A binder for this site must cover exposed aromatic and aliphatic side chains while accommodating the aspartates beside them, whose charges are costly to bury without a partner. The target is a lipocalin-like domain-containing protein from Flavobacteriaceae, possibly just one domain of it, and the site spans both strands and loops.

Target sequence: MKKILILFLSLSLFTACSDDDDASVEGNIVGTWLLVEANNVPGFTVNECTGRSTITFNADNTASSTFYTMVEDNCVSDTDSGTWSSSSSSQYTIKIPGFDDPVTGTVVFNNENKFTFTPNMLPGSSLTFERN

The starting design, an 85-residue helical minibinder: DALEEFRQVLARFEARGRQWNREARRLIRQIEAIERAGDGADERRYRRLKDELTRLIVKIVRLTMLYNIAYASYQLQLAREAAAQ

Here is the predicted structure of the unmutated complex.
Amino acid sequence: MKKILILFLSLSLFTACSDDDDASVEGNIVGTWLLVEANNVPGFTVNECTGRSTITFNADNTASSTFYTMVEDNCVSDTDSGTWSSSSSSQYTIKIPGFDDPVTGTVVFNNENKFTFTPNMLPGSSLTFERN
Amino acid sequence: DALEEFRQVLARFEARGRQWNREARRLIRQIEAIERAGDGADERRYRRLKDELTRLIVKIVRLTMLYNIAYASYQLQLAREAAAQ
């Protein structure tokens, strides 16, 4: 337990670079989505544990997210509820109450069952989700 | 000012991190006290505290990931402004 507190604010920076492809299809973000890929996200990778993580977007603009991570030798999770909105077909904002700042970024649908999210604040990074 | 906006975002993450770290330490102390006492009568409270600590640790890991994204963004903005001078 005591070693877990060392994880606070401990991760190093890296330079992010991405090759954006704007060949998108129209999609519906409503539904439950599984985290399948993370590109150039500082200190984070998708593995057998973190890859169980999900995000749900509801039609009433509520949202929920179940995040999985290893604590000691166990894959454990926590679920937070929040809200989402969009300002255009590709700009989405997610607000989780335990965090003081919303996350805004670009959603590009590769197909109706897969999208990639790129945060506006770190455009070289992305998270890819598949419909669960 | 973009740099000041980033500094304020980072400060909010740091404050939340300190808050949750203090709460985690409180939970750890209570758990350790029960373990030292060896008191089976506190079994339900022990399980509750362990569950609370686990959920809090997961929240802290997620916060750290978001903080690292914000910190990387701040450093990129610093570099852009230094290059523009």
């Amino acid at each position: 337990m005591k070693k877990i507190l060392i994880l606070f604010l401990s991760l190093s920076l890296f330079t992010a670079c991405s090759d954006d492809d704007d060949a998108s299809v129209e999609g519906n973000i409503v539904g439950t989505w599984l985290l399948v890929e993370a590109n150039n996200v500082p200190g984070f990778t998708v593995n057998e544990c973190t890859g169980r993580s999900t995000i749900t977007f509801n039609a009433d603009n509520t949202a929920s997210s179940t995040f999985y991570t290893m604590v000691e030798d166990n894959c454990v999770s926590d679920t937070d509820s929040g809200t989402w909105s969009s300002s255009s077909s590709s700009q989405y904002t997610i607000k989780i109450p335990g965090f003081d700042d919303p996350v805004t970024g670009t959603v590009v649908f590769n197909n109706e069952n897969k999208f990639t999210f790129t945060p506006n604040m770190l455009p070289g990074s992305s998270l890819t989700f598949e419909r669960n | 000012d973009a740099l000041e906006e980033f500094r304020q975002v980072l400060a909010r993450f740091e404050a939340r991190g300190r808050q949750w770290n203090r709460e985690a330490r409180r939970l750890i102390r209570q758990i350790e006290a029960i373990e030292r006492a060896g008191d089976g009568a506190d079994e339900r409270r022990y399980r509750r505290l362990k569950d609370e600590l686990t959920r809090l640790i997961v929240k802290i890991v997620r916060l750290t990931m978001l903080y690292n994204i914000a910190y990387a963004s701040y450093q990129l903005q610093l570099a852009r402004e230094a290059a523009a001078q």

All structures and outcomes here reflect a computer model's view of the interface, and none is measured. Each variant is built on the running best and compared with it.

## Variant 1: R62L

R62, on the binder's helix 2, lies against target F67 and F99, hydrogen-bonds to the backbone of S65 and forms a salt bridge with D80. In the prediction, R62L appears to compromise binding severely. The model cannot place the variant reliably. Leucine gives up both polar links, probably with nothing in this background to compensate. The start remains the running best.

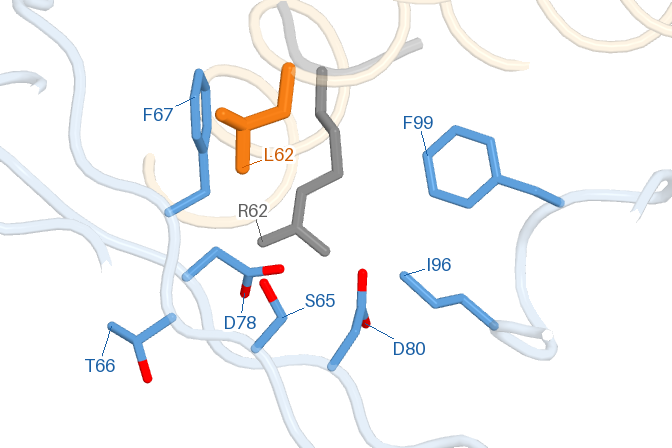
R62L laid onto the earlier pose near target S65, F67, D80 and F99, with the old side chain gray, the new one orange and target residues blue. The close-ups each come from a single predicted structure, whose polar contacts are dashed; only those that persist from model to model count as bonds in the text.

## Variant 2: R25K+R55N

Binder R25, on helix 1, has no steady partner, and R55, on helix 2, only grazes target D78. Predicted engagement of the target wanes. K25 stays free, N55 brushes target S77 and D78, and binder F6 gains target M121. Losing a positive charge near D78 may be the cost, though neither mutation is tested alone.

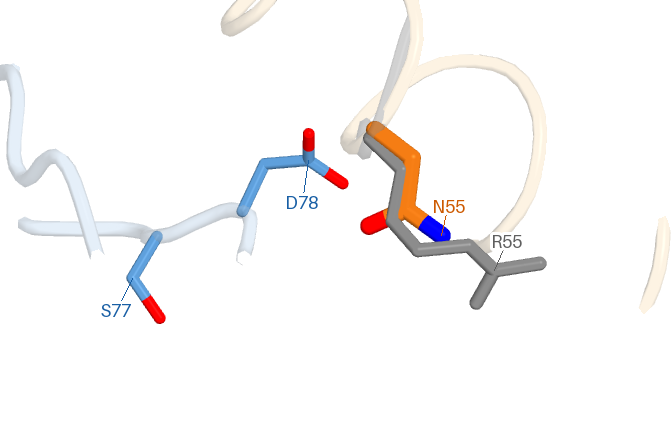
R55N beside target S77 and D78.

## Variant 3: V61R+R62Y

Binder V61 rests on target F67 and T69, while its neighbor R62 reaches S65, F67, D80 and F99. With V61R+R62Y, the target is expected to find the binder a looser partner. R61 keeps target T69 and hydrogen-bonds to the M70 backbone but leaves F67. Y62 retains only the two phenylalanines. The new hydrogen bond apparently does not repay these losses.

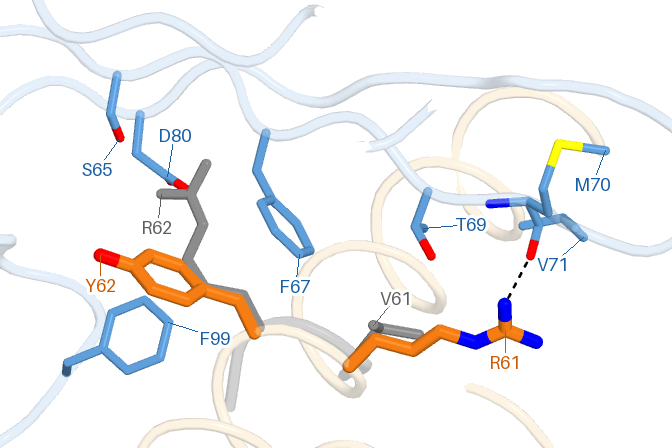
V61R+R62Y among target F67, T69, M70, D80 and F99.

## Variant 4: V61D+R62L

The same binder pair changes: V61, over target F67 and T69, and R62, with its aromatic contacts and polar links to target S65 and D80. By the model's account, V61D+R62L appears to boost binding, and it becomes the running best.

D61 hydrogen-bonds to target T69, and L62 sits against F67 and F99. The binder shifts, bringing its W20 onto target G98 and its R55 onto target D78. Since R62L alone fares so badly, V61D makes the difference in this context, perhaps by anchoring a pose in which leucine suits the aromatic patch.

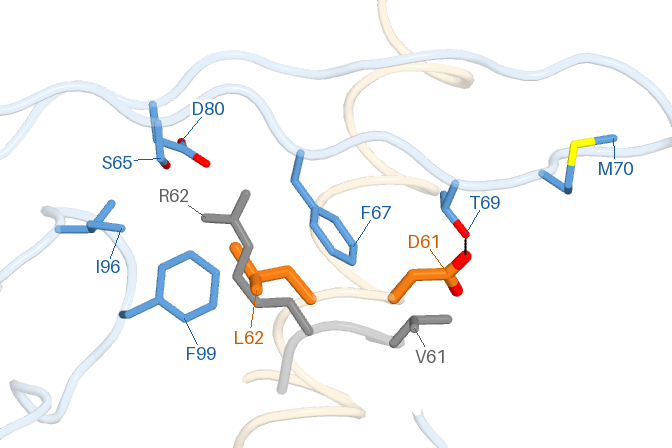
V61D+R62L among target F67, T69, D80 and F99.

## Variant 5: R55L

Binder R55 now leans on target D78. Modelled engagement weakens with R55L. Leucine still reaches D78, but the pose moves and binder W20 loses target G98. Both variants that remove this arginine fall behind, suggesting that its charge is useful beside the acidic strand.

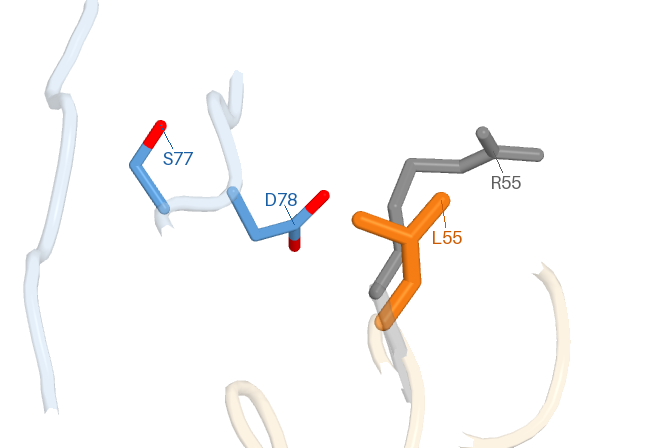
R55L beside target S77 and D78.

## Variant 6: T54A

Binder T54, on helix 2, touches target V76. With T54A built in, the binder is predicted to be a tighter partner, and the mutation is carried forward. Alanine keeps the V76 contact in an adjusted pose. A small side chain without a hydroxyl may settle more easily against valine, although the contacts alone do not explain the gain.

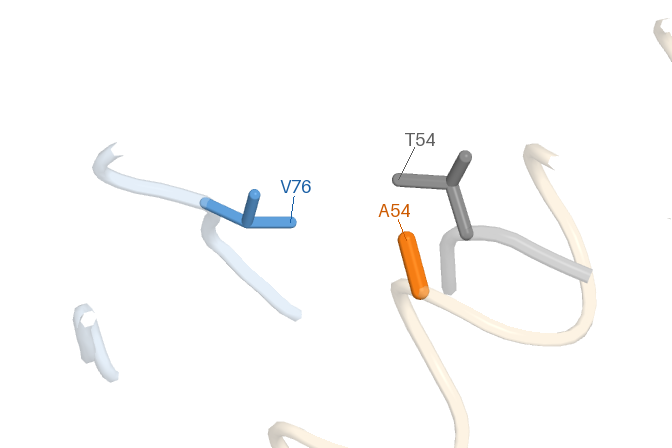
T54A beside target V76.

## Variant 7: I28T

Binder I28, on helix 1, makes no lasting contact with the target. Computationally, I28T appears to be neutral, and it is not kept. Threonine also stays off the interface, which probably explains the tolerance, even though binder V58 loses target T69.

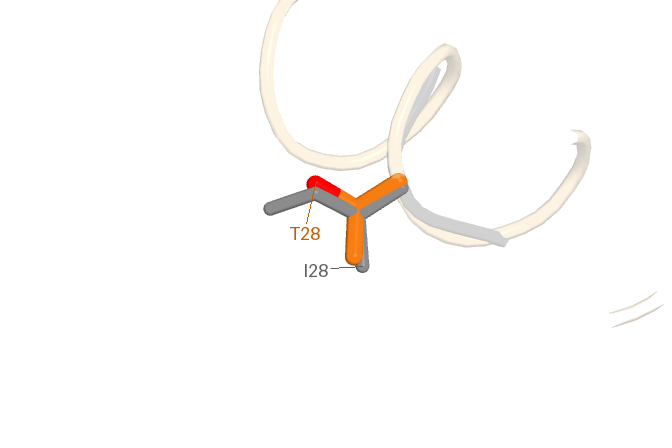
I28T, with no target residue near enough to draw.

## Variant 8: W20D+I60F

Binder W20 covers target G98 and F99, while I60, on helix 2, skims target I4. Predicted engagement falls. Neither new residue holds a steady contact. In the shifted pose, binder R16 gains packing against target G98 but loses its salt bridge to D100, and binder V58 and K59 lose target T69 and F99, respectively. Replacing a broad ring with a carboxylate near an acidic loop is a plausible cause, but I60F may contribute.

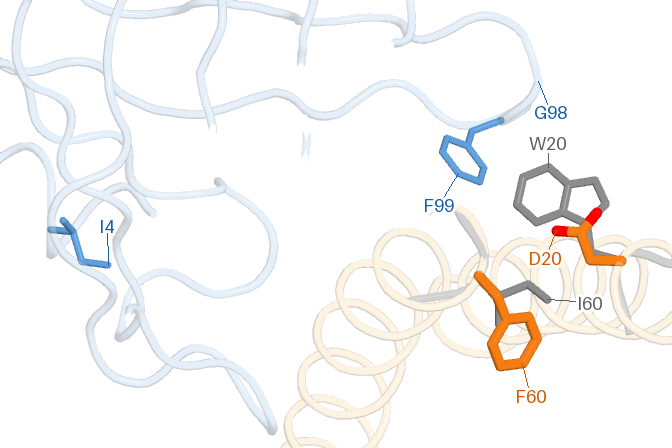
W20D+I60F with target I4, G98 and F99.

## Variant 9: R25K+I69R

Binder R25 now sits near the like charge of target K3, and I69, on helix 2, nestles among target V41, M121 and L122. The target is expected to find this variant a far looser partner. No dependable pose emerges. Pushing arginine into a nonpolar cluster seems more damaging than the conservative R25K, though the two are not separated.

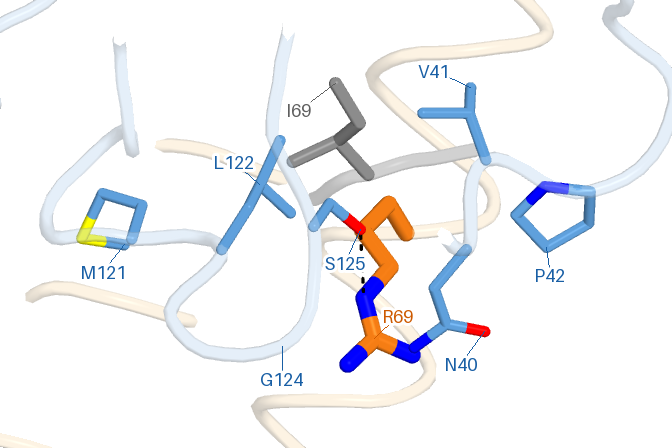
I69R among target V41, P42, M121 and L122.

## Variant 10: F6W+L63V

Binder F6, on helix 1, just reaches target M121, and L63, on helix 2, meets target F99. In the model, F6W+L63V appears to compromise binding heavily. W6 rests on M121 and V63 still meets F99, but the pose changes: binder W20 loses target G98, and binder K59 trades target F99 for D78. Added bulk at one spot and a shorter side chain at another may unseat the helices, with each mutation's share unknown.

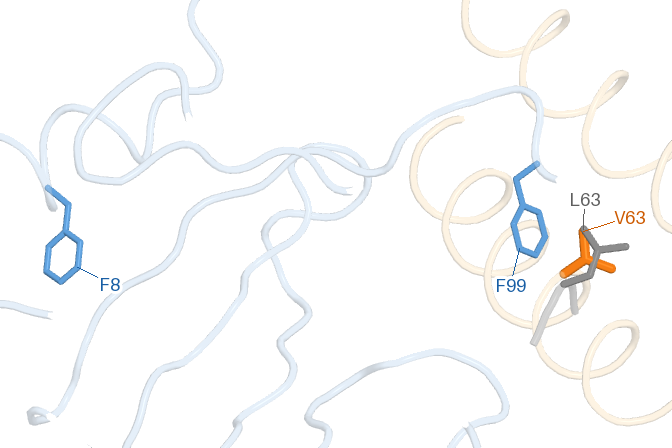
L63V with target F8 and F99.

## Variant 11: V9Y+R25Q

Binder V9, on helix 1, touches target D101, and binder R25 lies near target K3. Computed engagement persists essentially unchanged, so the running best stands. Y9 adds target M121 and Q25 removes the like-charge pairing, while the binder shifts and its V58 loses target T69. These effects may cancel, or each may be small.

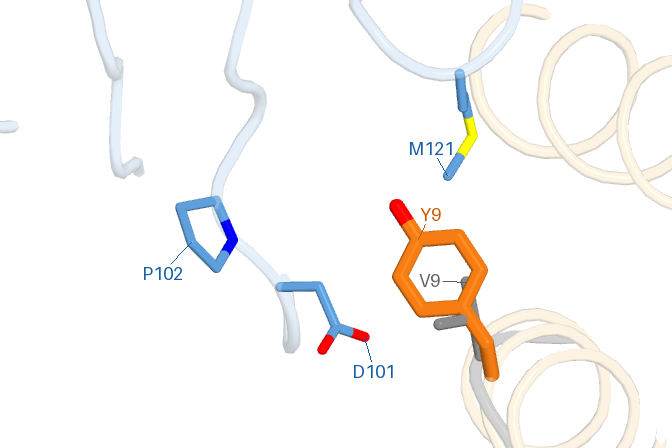
V9Y with target D101, P102 and M121.

## Variant 12: R18L+I60M

Binder R18, on helix 1, has no steady partner, and I60 only skims target I4. With R18L+I60M, the target is predicted to find much the same partner, and neither mutation is kept. Binder K59 gains packing against target D78, but both new side chains stay clear of the target, so their chemistry probably matters little.

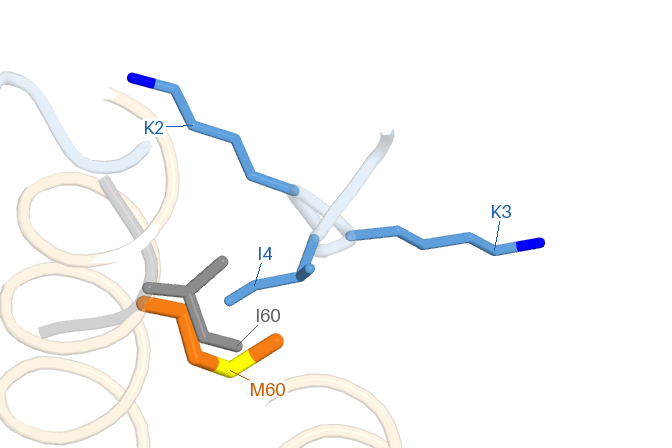
I60M near target K2, K3 and I4.

## Variant 13: W20I+V58R

Binder W20 lies over target G98 and F99, and V58, on helix 2, is surrounded by target F67, T69, V76, S77 and D78. According to the prediction, the pair appears to weaken binding drastically. The model finds no convincing placement. Arginine is probably too long for the valine's snug seat, and losing the tryptophan ring may add to the damage.

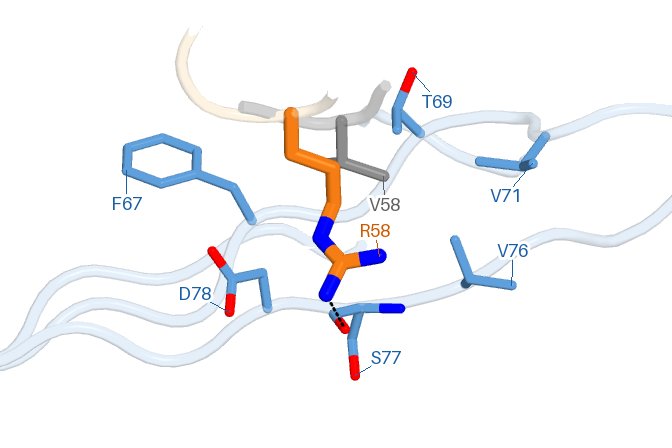
V58R among target F67, T69, V76, S77 and D78.

## Variant 14: V9N

Binder V9 rests against target D101. Predicted engagement holds level with V9N, which is not retained. The pose shifts and asparagine hydrogen-bonds to D101. Such a bond may gain little because it replaces bonds that both groups could make with water.

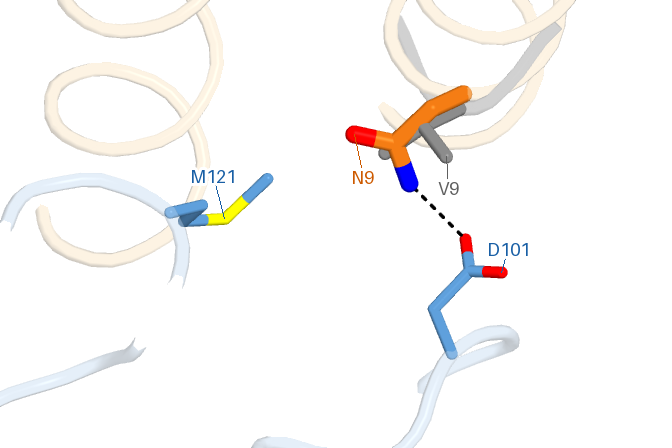
V9N with target D101 and M121.

## Variant 15: S73G

Binder S73, on helix 2, touches target M121 and hydrogen-bonds to its backbone. With S73G, the target is expected to find a tighter partner, and this becomes the running best.

Glycine only brushes target M121 and L122, but the binder resettles, with its F6 on target M121 and its I69 on target P119. Although glycine usually costs helix stability, removing the side chain may let the surrounding nonpolar surfaces fit better.

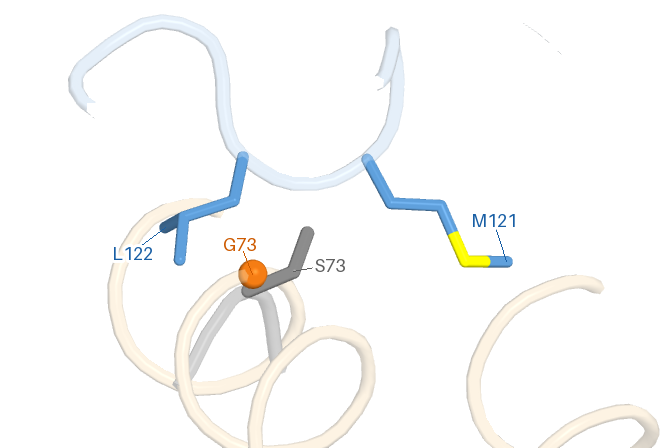
S73G beside target M121 and L122.

## Variant 16: V9K

Binder V9 now touches both target D101 and M121. As modelled, V9K appears to be neutral, so valine stays. Lysine keeps both contacts and adds a salt bridge to D101, while binder I69 gains target M121. The cost of desolvating and ordering a lysine may offset the attraction.

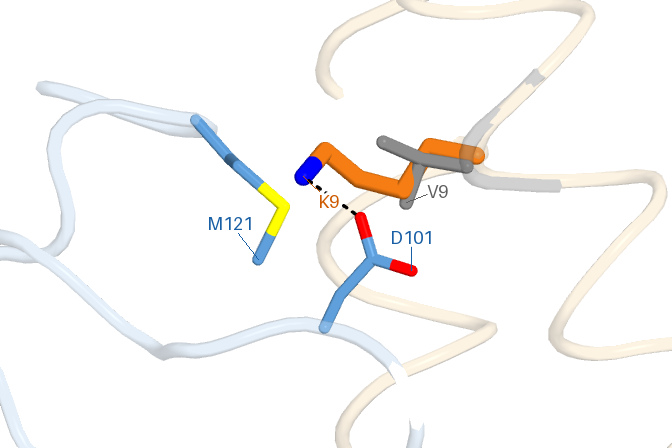
V9K with target D101 and M121.

## Variant 17: R12S

Binder R12, on helix 1, lies along target D100 and forms a salt bridge with D101. Computed engagement stays about the same with R12S, and the running best is unchanged. Serine keeps the D100 contact without the bridge, again suggesting that pairing a charge with D101 is worth little.

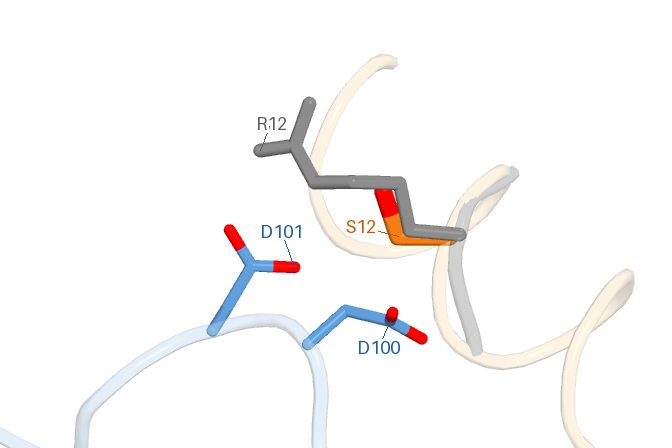
R12S with target D100 and D101.

## Variant 18: A72F

Binder A72, on helix 2, touches target L122. With A72F, the binder is predicted to be an equivalent partner, and alanine stays. The ring reaches target P42 as well as L122, and binder N68 hydrogen-bonds to the P42 backbone, but binder I69 loses L122. The extra bulk seems to redistribute contact without improving the fit.

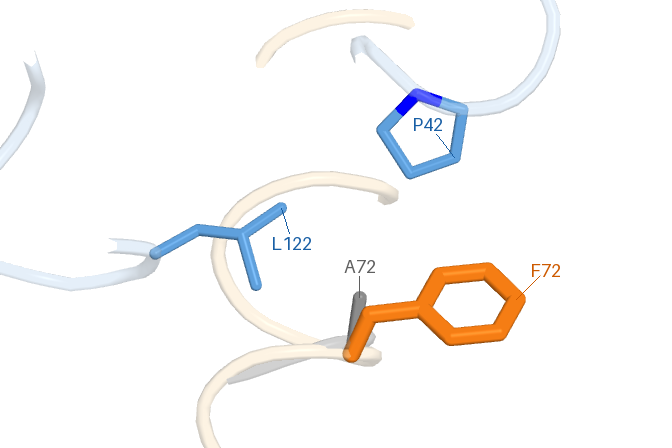
A72F with target P42 and L122.

## What this target wants

The best design overall is variant 15, which carries T54A+V61D+R62L+S73G. It ranks far above the start, with a confidently predicted interface.

Its sequence: DALEEFRQVLARFEARGRQWNREARRLIRQIEAIERAGDGADERRYRRLKDELARLIVKIDLLTMLYNIAYAGYQLQLAREAAAQ

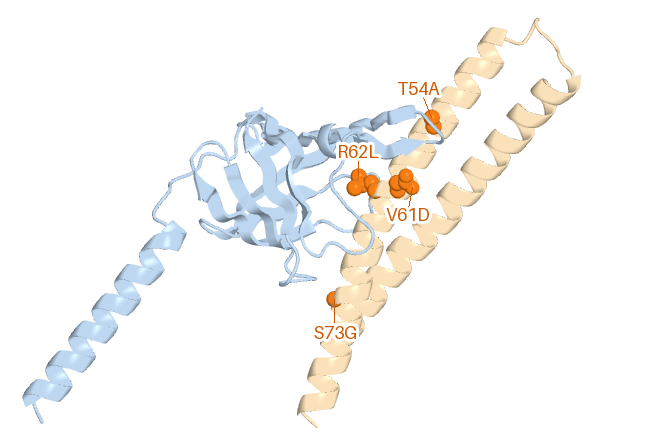
The final complex, with the target pale blue, the binder pale orange and side chains that differ from the start as orange spheres.

The predictions favor a largely nonpolar face on helix 2. Binder A54, I57 and V58 fit compactly against the target's strands; binder L62, L63 and L66 gather around target F99; and binder M65 and I69 meet the loops bearing target V41, F44 and L122. Leucine at 62 is favored in company with D61, which hydrogen-bonds to target T69. Very small residues are preferred at binder positions 54 and 73.

Around this face, the favored design keeps an aromatic W20 over target G98 and F99, and basic R16, R55 and K59 near the target's aspartates, though of these only R55 is tested alone. Binder positions 9, 12 and 72 tolerate the replacements tried, and extra polar bonds to target D101 bring no predicted gain.

The predictions argue against R62L on its own and against removing the charge at binder position 55. With less certainty, because the mutations come in pairs, they also disfavor arginine at 58 or 69, replacing W20, and the combinations V61R+R62Y and F6W+L63V.